Nanobody side chains against a DUF2218 domain

The site on this DUF2218 domain-containing protein from Gammaproteobacteria poses a mixed chemical problem. A helix displaying both nonpolar and charged side chains runs into a loop rich in acidic residues. Covering nonpolar surface releases water favorably, but covering a charge is costly unless a partner replaces that water. Nothing here is measured: all structures and effects on binding are computed predictions.

Target sequence: MTLSATAHVVTATPARYINRLCKHFAHRVPVSHDEQQGRIEFDLGLGLLRAEGDGLTLAVESATPEGLERLKEIVGSHFVRVAWQEELDLEWSA

Starting nanobody: QVQLVESGGGVVQAGGSLRLSCAASGSFYGILAFAWYRQAPGNVRRLVAAIPVEDGSTNYEDSVRGRFTISRDNAENTVSLQMNSLKPEDTAIYYCNVSYVLTRRFRIRDSWGQGTQVTVSS

Co-folded model of the target and the binder:
């Protein structure tokens, strides 16, 4: 059973965020990425990044509600730290 | 919301120094970065220096590199700009800017100070 949540942020530079987020985590966990997408394999589950539409879609997956909430916080907090030059909202669907 | 109060501007002779200061207060989840911008008469507001809170990796406009130093005080939510070897072309209104997370829902916003005049005479 896999629980998931997604968020979409409007940005002209989704590739920059995919690169910076993925490079941050690459020293700790398995990561793969290119300009269009990223995959981060946390102990608690999965982080996914995709350049699509008018910006960037972020997704997290976990086997437990607790893991899901932890991944939302981990991914969200690191995203805002690299996205500080933009006025944006990151709002998780679940 | 975040309120910003700048201080330290004034009139100085070319070659002189000034230190600008800016204090952030108000309601926020966390601060992400401070920056200083400037606007000369008839021109657009342009970035002078920025300092992200997380990694402290400073960024400077080329014309001020080596002369200006941006720094922040974590405990006081303040940012300073030390301006040395000032030139007449540094004359402008200097604005403090803060990028912050408004709530735990990761809403990034920014706020601007009112601006402080720096005038460098020949």
């Amino acid at each position: 059973m896999t629980l998931s949540a997604t968020a979409h942020v409007v940005t002209a530079t989704p590739a920059r965020y995919i690169n910076r987020l993925c490079k941050h985590f690459a020293h700790r966990v398995p990561v793969s990425h290119d300009e269009q997408q990223g995959r981060i394999e946390f102990d608690l589950g999965l982080g996914l990044l995709r350049a699509e539409g008018d910006g960037l879609t972020l997704a997290v997956e976990s086997a437990t509600p607790e893991g899901l909430e932890r991944l939302k916080e981990i991914v969200g907090s690191h995203f805002v730290r690299v996205a500080w030059q933009e006025e944006l909202d990151l709002e998780w669907s679940a | 919301q975040v309120q910003l109060v700048e201080s330290g501007g004034g009139v100085v002779q070319a070659g002189g120094s000034l230190r600008l200061s800016c204090a952030a207060s108000g309601s926020f989840y966390g601060i992400l970065a401070f920056a200083w911008y400037r606007q000369a008469p008839g021109n657009v507001r342009r970035l002078v220096a920025a300092i992200p809170v997380e990694d402290g990796s400073t960024n400077y406009e080329d014309s001020v590199r080596g002369r200006f130093t941006i720094s922040r005080d974590n405990a006081e939510n303040t940012v300073s700009l030390q301006m040395n070897s000032l030139k007449p072309e540094d004359t402008a209104i200097y604005y403090c800017n803060v990028s912050y997370v408004l709530t735990r829902r990761f809403r990034i916003r920014d706020s601007w100070g009112q601006g402080t005049q720096v005038t460098v005479s020949s």

Numbering is sequential along each chain and follows no antibody scheme. Each round makes swaps in the parent sequence, the best nanobody so far, and is judged against it.

Round 1. Does the variant with p.Pro52Asp, p.Glu54Gln and p.Ser99Ala hold the target more tightly? Result: seemingly not; its predicted grip loosens greatly. In the parent, Pro52 (CDR2) and Ser99 (CDR3) lie against target Trp84, Ser99 hydrogen-bonds to that residue's backbone, and Glu54 (CDR2) forms a salt bridge with target Arg81. The swaps remove a nonpolar ring, a hydroxyl and the bridging charge together. No reliable pose emerges, and any of them could be responsible.

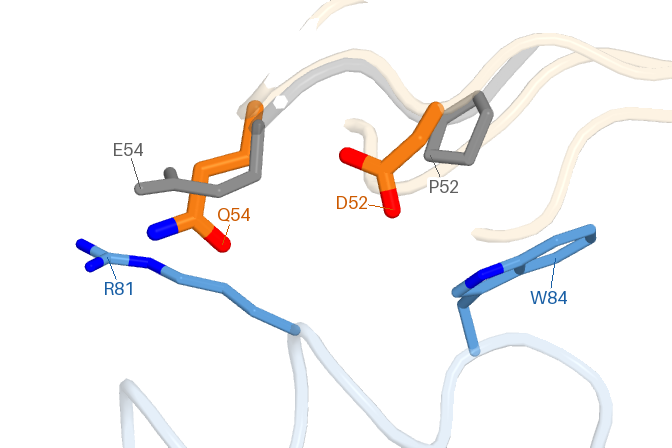
The p.Glu54Gln and p.Pro52Asp swaps on the parent's pose near target Arg81 and Trp84, with old side chains gray, new ones orange and target residues blue. The close-ups each come from a single predicted structure, whose polar contacts are dashed; a bond that most other predictions lack is treated as absent in the text.

Round 2. Is p.Pro52Asn a predicted gain, loss or neutral change for binding? Result: a large loss. Pro52 rests against target Trp84, whereas the asparagine variant cannot be placed with confidence. Proline probably supplies a compact nonpolar surface for the indole ring, and may also hold CDR2 in shape.

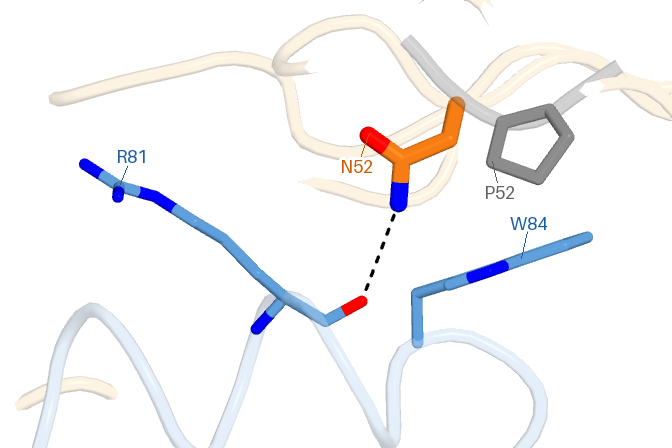
The p.Pro52Asn swap with target Arg81 and Trp84.

Round 3. Would dropping p.Leu32Trp from the panel mean missing a better binder? Result: no; predicted binding declines steeply. Leu32 in CDR1 fits against target Val80 and Trp84, and with tryptophan the pose becomes uncertain. Both side chains are hydrophobic, so size or shape is the likely problem.

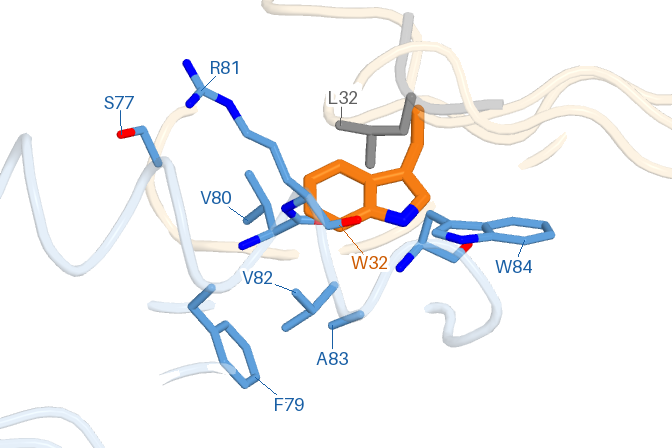
The p.Leu32Trp swap on the parent's pose, near target Val80, Arg81 and Trp84.

Round 4. Claim: p.Gly30Tyr binds better than the parent sequence. Agree or disagree? Result: agree, it is predicted to bind better. Gly30 in CDR1 has no steady contact, while tyrosine reaches target Ser77 and Arg81 and hydrogen-bonds to the arginine. A ring with a polar tip plausibly suits this polar stretch of helix. Elsewhere, nanobody Ala50 meets target Trp84, and Arg105 replaces Arg109 in pairing with target Asp89. The swap is carried forward.

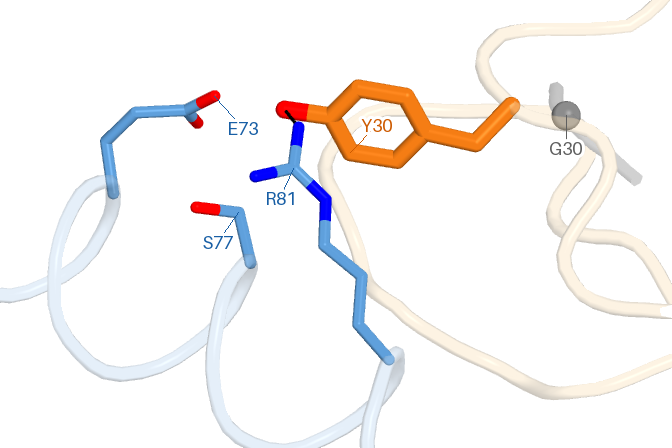
The p.Gly30Tyr swap with target Glu73, Ser77 and Arg81.

Round 5. Do p.Arg104Gly, p.Phe106Gly and p.Arg107Lys tighten the hold? Result: seemingly not; the modelled hold is far weaker, with no dependable pose. In the parent's CDR3, Arg104 pairs with target Glu73 and Arg107 touches target Asp89. Phe106 covers target Glu73, Gly76, Ser77, Val80 and Leu90, and forms a backbone hydrogen bond with Leu90. Losing that ring is the leading suspect, though new glycines could also loosen the loop.

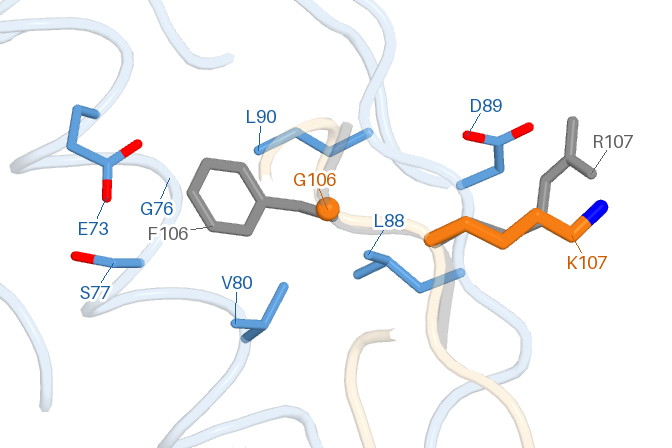
The p.Phe106Gly and p.Arg107Lys swaps on the parent's pose, near target Gly76, Val80, Asp89 and Leu90.

Round 6. Label the combination p.Ala50Val, p.Ser99Glu and p.Ile108Ser as gain, loss or neutral. Result: a large predicted loss. Ala50 (CDR2) touches target Trp84 and Ser99 grazes it, while Ile108 (CDR3) sits against target Val80, Trp84 and Leu88. The variant has no trustworthy pose. Added bulk and charge beside the tryptophan, or lost nonpolar surface at 108, could each explain this.

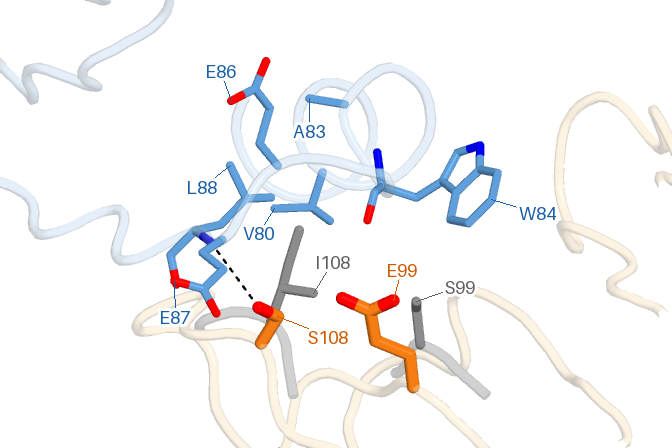
The p.Ile108Ser and p.Ser99Glu swaps with target Val80, Trp84, Glu86 and Leu88.

Round 7. Would skipping the variant with p.Ala33Met, p.Ala50Met and p.Arg104Lys forfeit a better binder? Result: no; computed binding declines. Ala33 (CDR1) and Ala50 both touch target Trp84 in the parent. The variant docks differently: Met33 meets target Val80 and Arg81, Met50 skims Arg81, and Lys104 brushes target Glu69 instead of pairing with Glu73. The alanines may leave room for the tryptophan that methionines would fill.

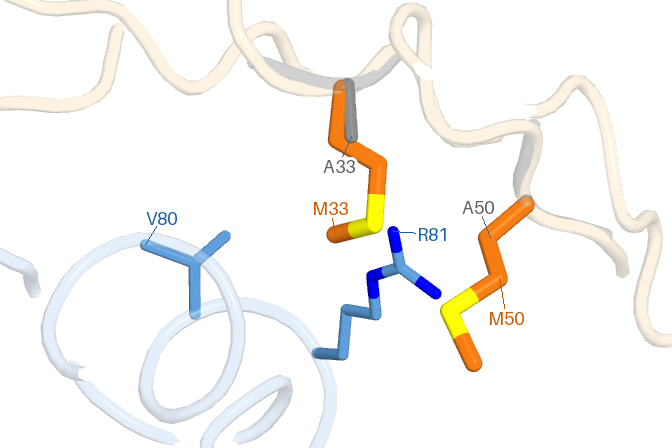
The p.Ala33Met and p.Ala50Met swaps near target Val80 and Arg81, with the old binder laid onto the new pose.

Round 8. Claim: p.Glu54Asp improves on the parent sequence. Agree or disagree? Result: disagree; it is predicted to bind worse. Aspartate still touches target Arg81 but loses the salt bridge, presumably because it is one carbon shorter. Nanobody Asp110 also ends up near target Glu87, an unfavorable meeting of like charges.

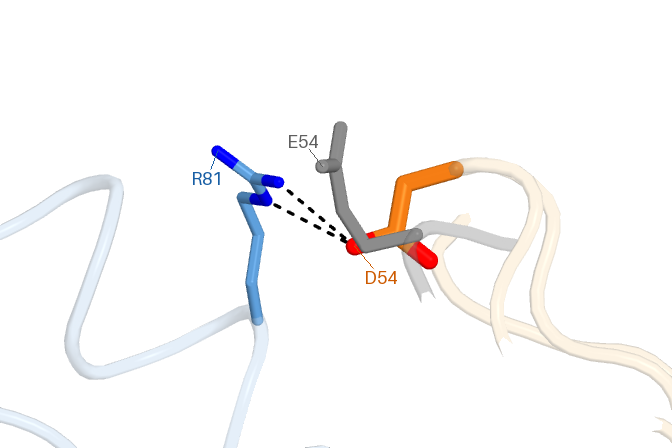
The p.Glu54Asp swap with target Arg81.

Round 9. Does the variant with p.Phe28Ile, p.Glu54Asp and p.Asp110Phe grip more tightly? Result: seemingly yes; its predicted grip is far tighter. Position 28 in CDR1 makes no steady contact either way, and Asp54 gives up the salt bridge and only grazes target Arg81. In CDR3, where Asp110 had no steady contact, Phe110 lies along target Gln85, Glu86 and Glu87, with a backbone hydrogen bond to Glu87. Nanobody Phe106 also gains target Trp92, and Arg109 pairs with target Asp89 again.

Since p.Glu54Asp alone is unfavorable, the likeliest contributor is Phe110, which removes a negative charge near an acidic loop and adds broad contact. It is not tested separately from Ile28, however. All three swaps are carried forward.

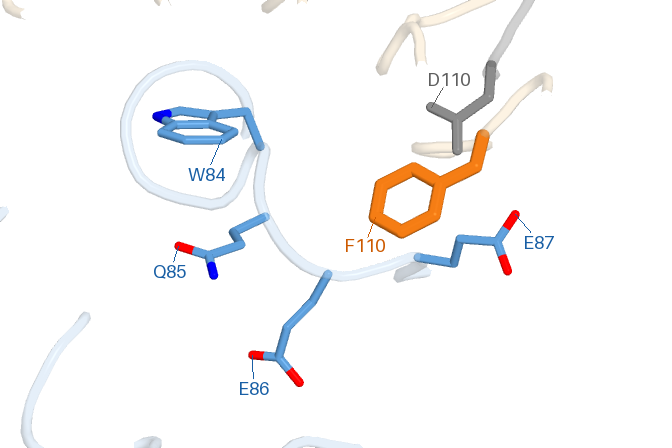
The p.Asp110Phe swap with target Trp84, Gln85, Glu86 and Glu87.

Round 10. Do p.Ser99Arg, p.Arg107Met and p.Ile108Asn amount to a gain, a loss or neither? Result: a predicted loss. Arg99 still touches target Trp84 but lacks serine's hydrogen bond, and Met107 cannot keep the salt bridge to target Asp89. Asn108 adds hydrogen bonds to the backbone of target Val80 and Ala83, yet loses isoleucine's contact with Trp84 and Glu87. The new polar bonds apparently do not repay the combined losses.

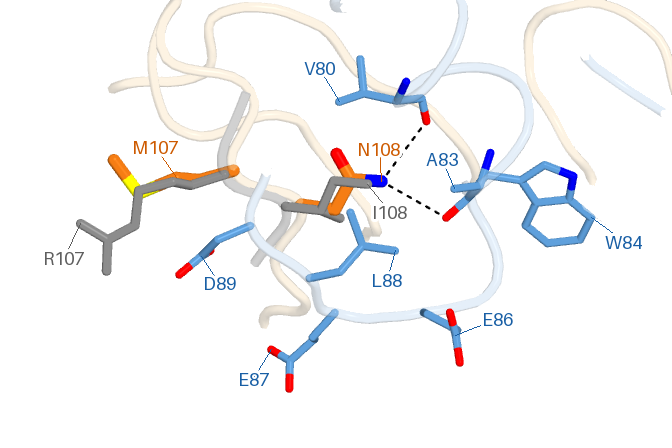
The p.Ile108Asn and p.Arg107Met swaps with target Val80, Ala83, Leu88 and Asp89.

Round 11. Would omitting the variant with p.Leu32Phe, p.Arg107Thr and p.Arg109Tyr cost the panel a better binder? Result: no; predicted binding falls sharply, and the pose is unresolved. Both CDR3 arginines pair with target Asp89 in the parent, and neither replacement is charged. Phenylalanine may also crowd leucine's place against target Val80 and Trp84, echoing round 3.

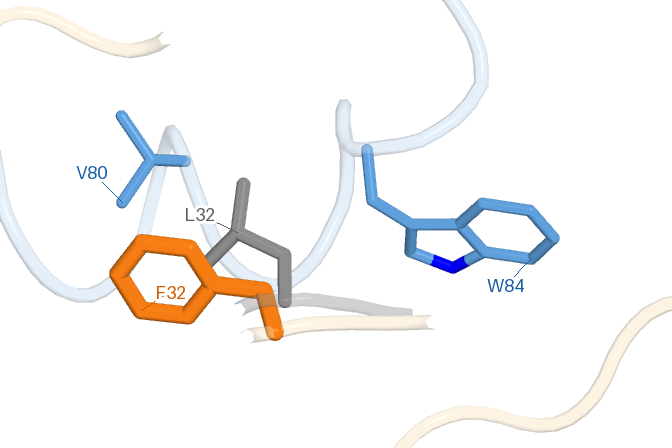
The p.Leu32Phe swap on the parent's pose, near target Val80 and Trp84.

Round 12. Claim: p.Leu32Phe, p.Ser99His and p.Arg107Gly together make a better binder. Agree or disagree? Result: disagree; the variant is modelled to bind far worse and finds no convincing placement. Rings replace the Leu32 and Ser99 side chains that meet target Trp84, and glycine removes a salt bridge to target Asp89. Crowding around the tryptophan is a reasonable but unproven explanation.

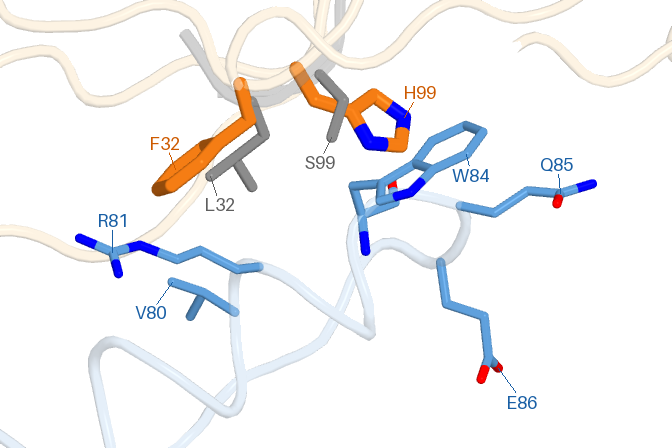
The p.Leu32Phe and p.Ser99His swaps on the parent's pose, near target Val80, Trp84 and Gln85.

Round 13. Do p.Asp54Trp, p.Arg105Thr and p.Arg107Thr strengthen the hold? Result: seemingly yes; the computed hold tightens. Trp54 rests against target Arg81, which aspartate only grazed, and an indole can interact favorably with arginine's flat, positive end. Position 105 in CDR3 has no steady contact before or after. Thr107 loses the salt bridge to target Asp89 and only brushes it and Leu88, so that bridge looks dispensable while Arg109 keeps its own. Trp54 is a plausible source of the gain, though it is not isolated. All three swaps are carried forward.

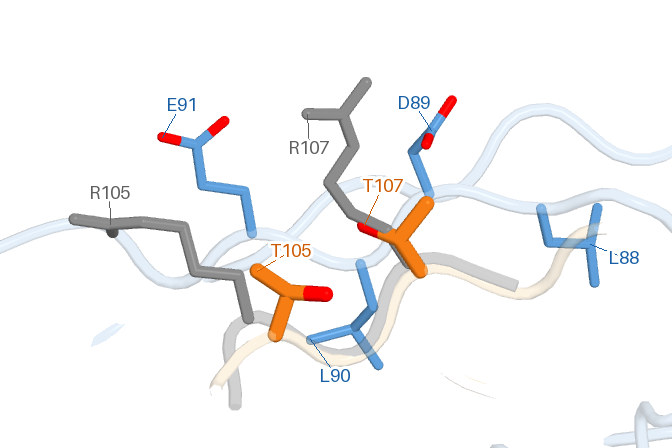
The p.Arg107Thr and p.Arg105Thr swaps with target Leu88, Asp89, Leu90 and Glu91.

Round 14. Classify p.Ser99Val, p.Ile108Tyr and p.Arg109Lys, taken together, as gain, loss or neutral. Result: a large predicted loss, without a credible pose. Valine cannot make Ser99's side-chain hydrogen bond to target Trp84, and tyrosine may be too large for Ile108's place against target Val80, Ala83 and Glu87. Lysine keeps Arg109's charge but may pair differently with target Asp89.

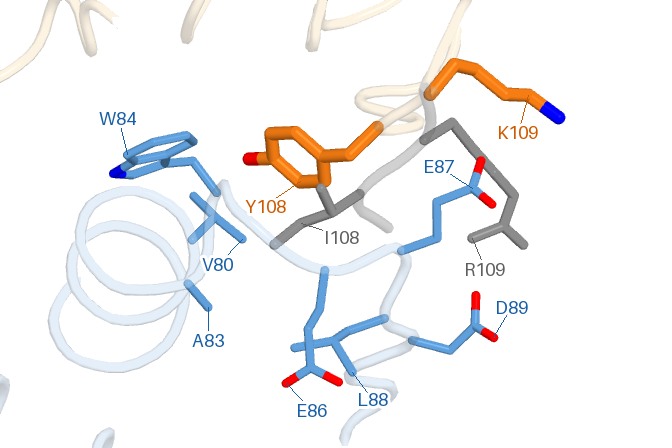
The p.Ile108Tyr and p.Arg109Lys swaps on the parent's pose, near target Val80, Ala83, Glu87 and Asp89.

Round 15. Would setting aside the variant with p.Leu32Met, p.Phe106Tyr and p.Ile108Leu mean overlooking a better binder? Result: no; expected binding declines. Met32 keeps target Val80 but trades Trp84 for Arg81. Tyr106 loses target Glu73, and Leu108 trades target Glu87 for Trp84. The backbone hydrogen bonds to target Leu88 and Leu90 survive. These modest shifts do not identify a cause, although they suggest that exact shape matters.

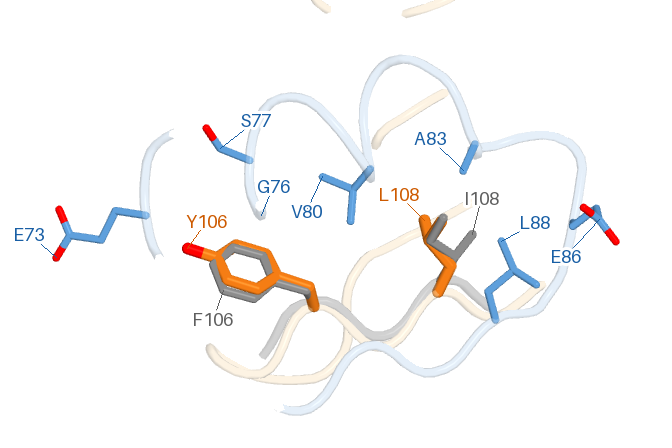
The p.Phe106Tyr and p.Ile108Leu swaps with target Glu73, Gly76, Val80 and Ala83.

Round 16. Claim: the variant with p.Phe106Glu, p.Arg109Gly and p.Phe110Leu outdoes the parent sequence. Agree or disagree? Result: disagree; predicted binding is far worse, and the pose is in doubt. Glutamate brings a negative charge to Phe106's largely nonpolar site, which also borders target Glu73. Glycine removes the salt bridge to target Asp89, and leucine offers less surface to target Gln85 through Glu87. All could contribute.

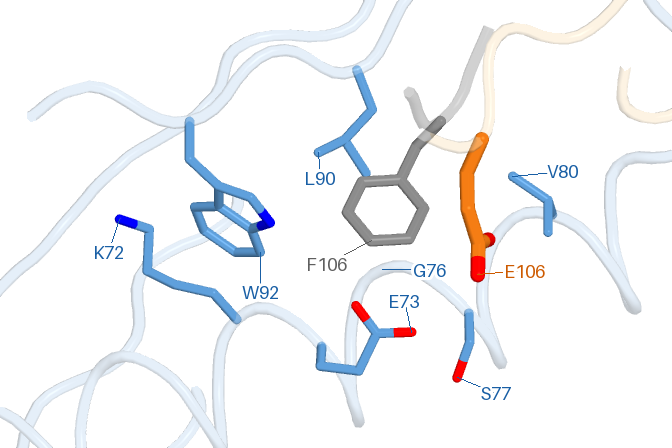
The p.Phe106Glu swap on the parent's pose, near target Glu73, Val80, Leu90 and Trp92.

The best design overall comes from round 13. It has a confidently modelled interface and is predicted to bind far better than the start, from which it differs by p.Phe28Ile, p.Gly30Tyr, p.Glu54Trp, p.Arg105Thr, p.Arg107Thr and p.Asp110Phe.

Final nanobody: QVQLVESGGGVVQAGGSLRLSCAASGSIYYILAFAWYRQAPGNVRRLVAAIPVWDGSTNYEDSVRGRFTISRDNAENTVSLQMNSLKPEDTAIYYCNVSYVLTRTFTIRFSWGQGTQVTVSS

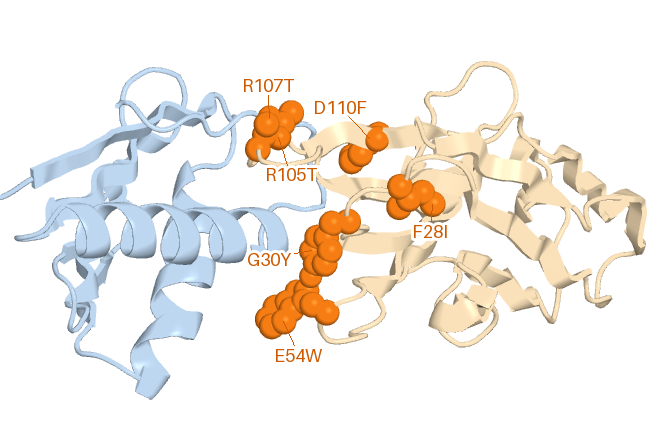
The whole final complex, with the target pale blue, the nanobody pale orange and side chains that differ from the start as orange spheres.

The predictions favor a close fit around target Val80 and Trp84, supplied by nanobody Leu32, Pro52 and Val101, small alanines at 33 and 50, and a hydrogen-bonding Ser99. In CDR3 they favor nonpolar Phe106 and Ile108, whose backbones pair with target Leu90 and Leu88, along with Phe110 against the acidic loop and positive Arg109 for target Asp89. Near target Arg81 they favor aromatic residues, Trp54 and Tyr30, although Tyr30 is not among the final design's main contacts.

They disfavor larger rings at nanobody position 32 and polar replacements for Pro52. On the weaker evidence of combined swaps, they also disfavor added bulk around target Trp84, departures from Ser99, Phe106 or Ile108, and negative charge facing the acidic loop.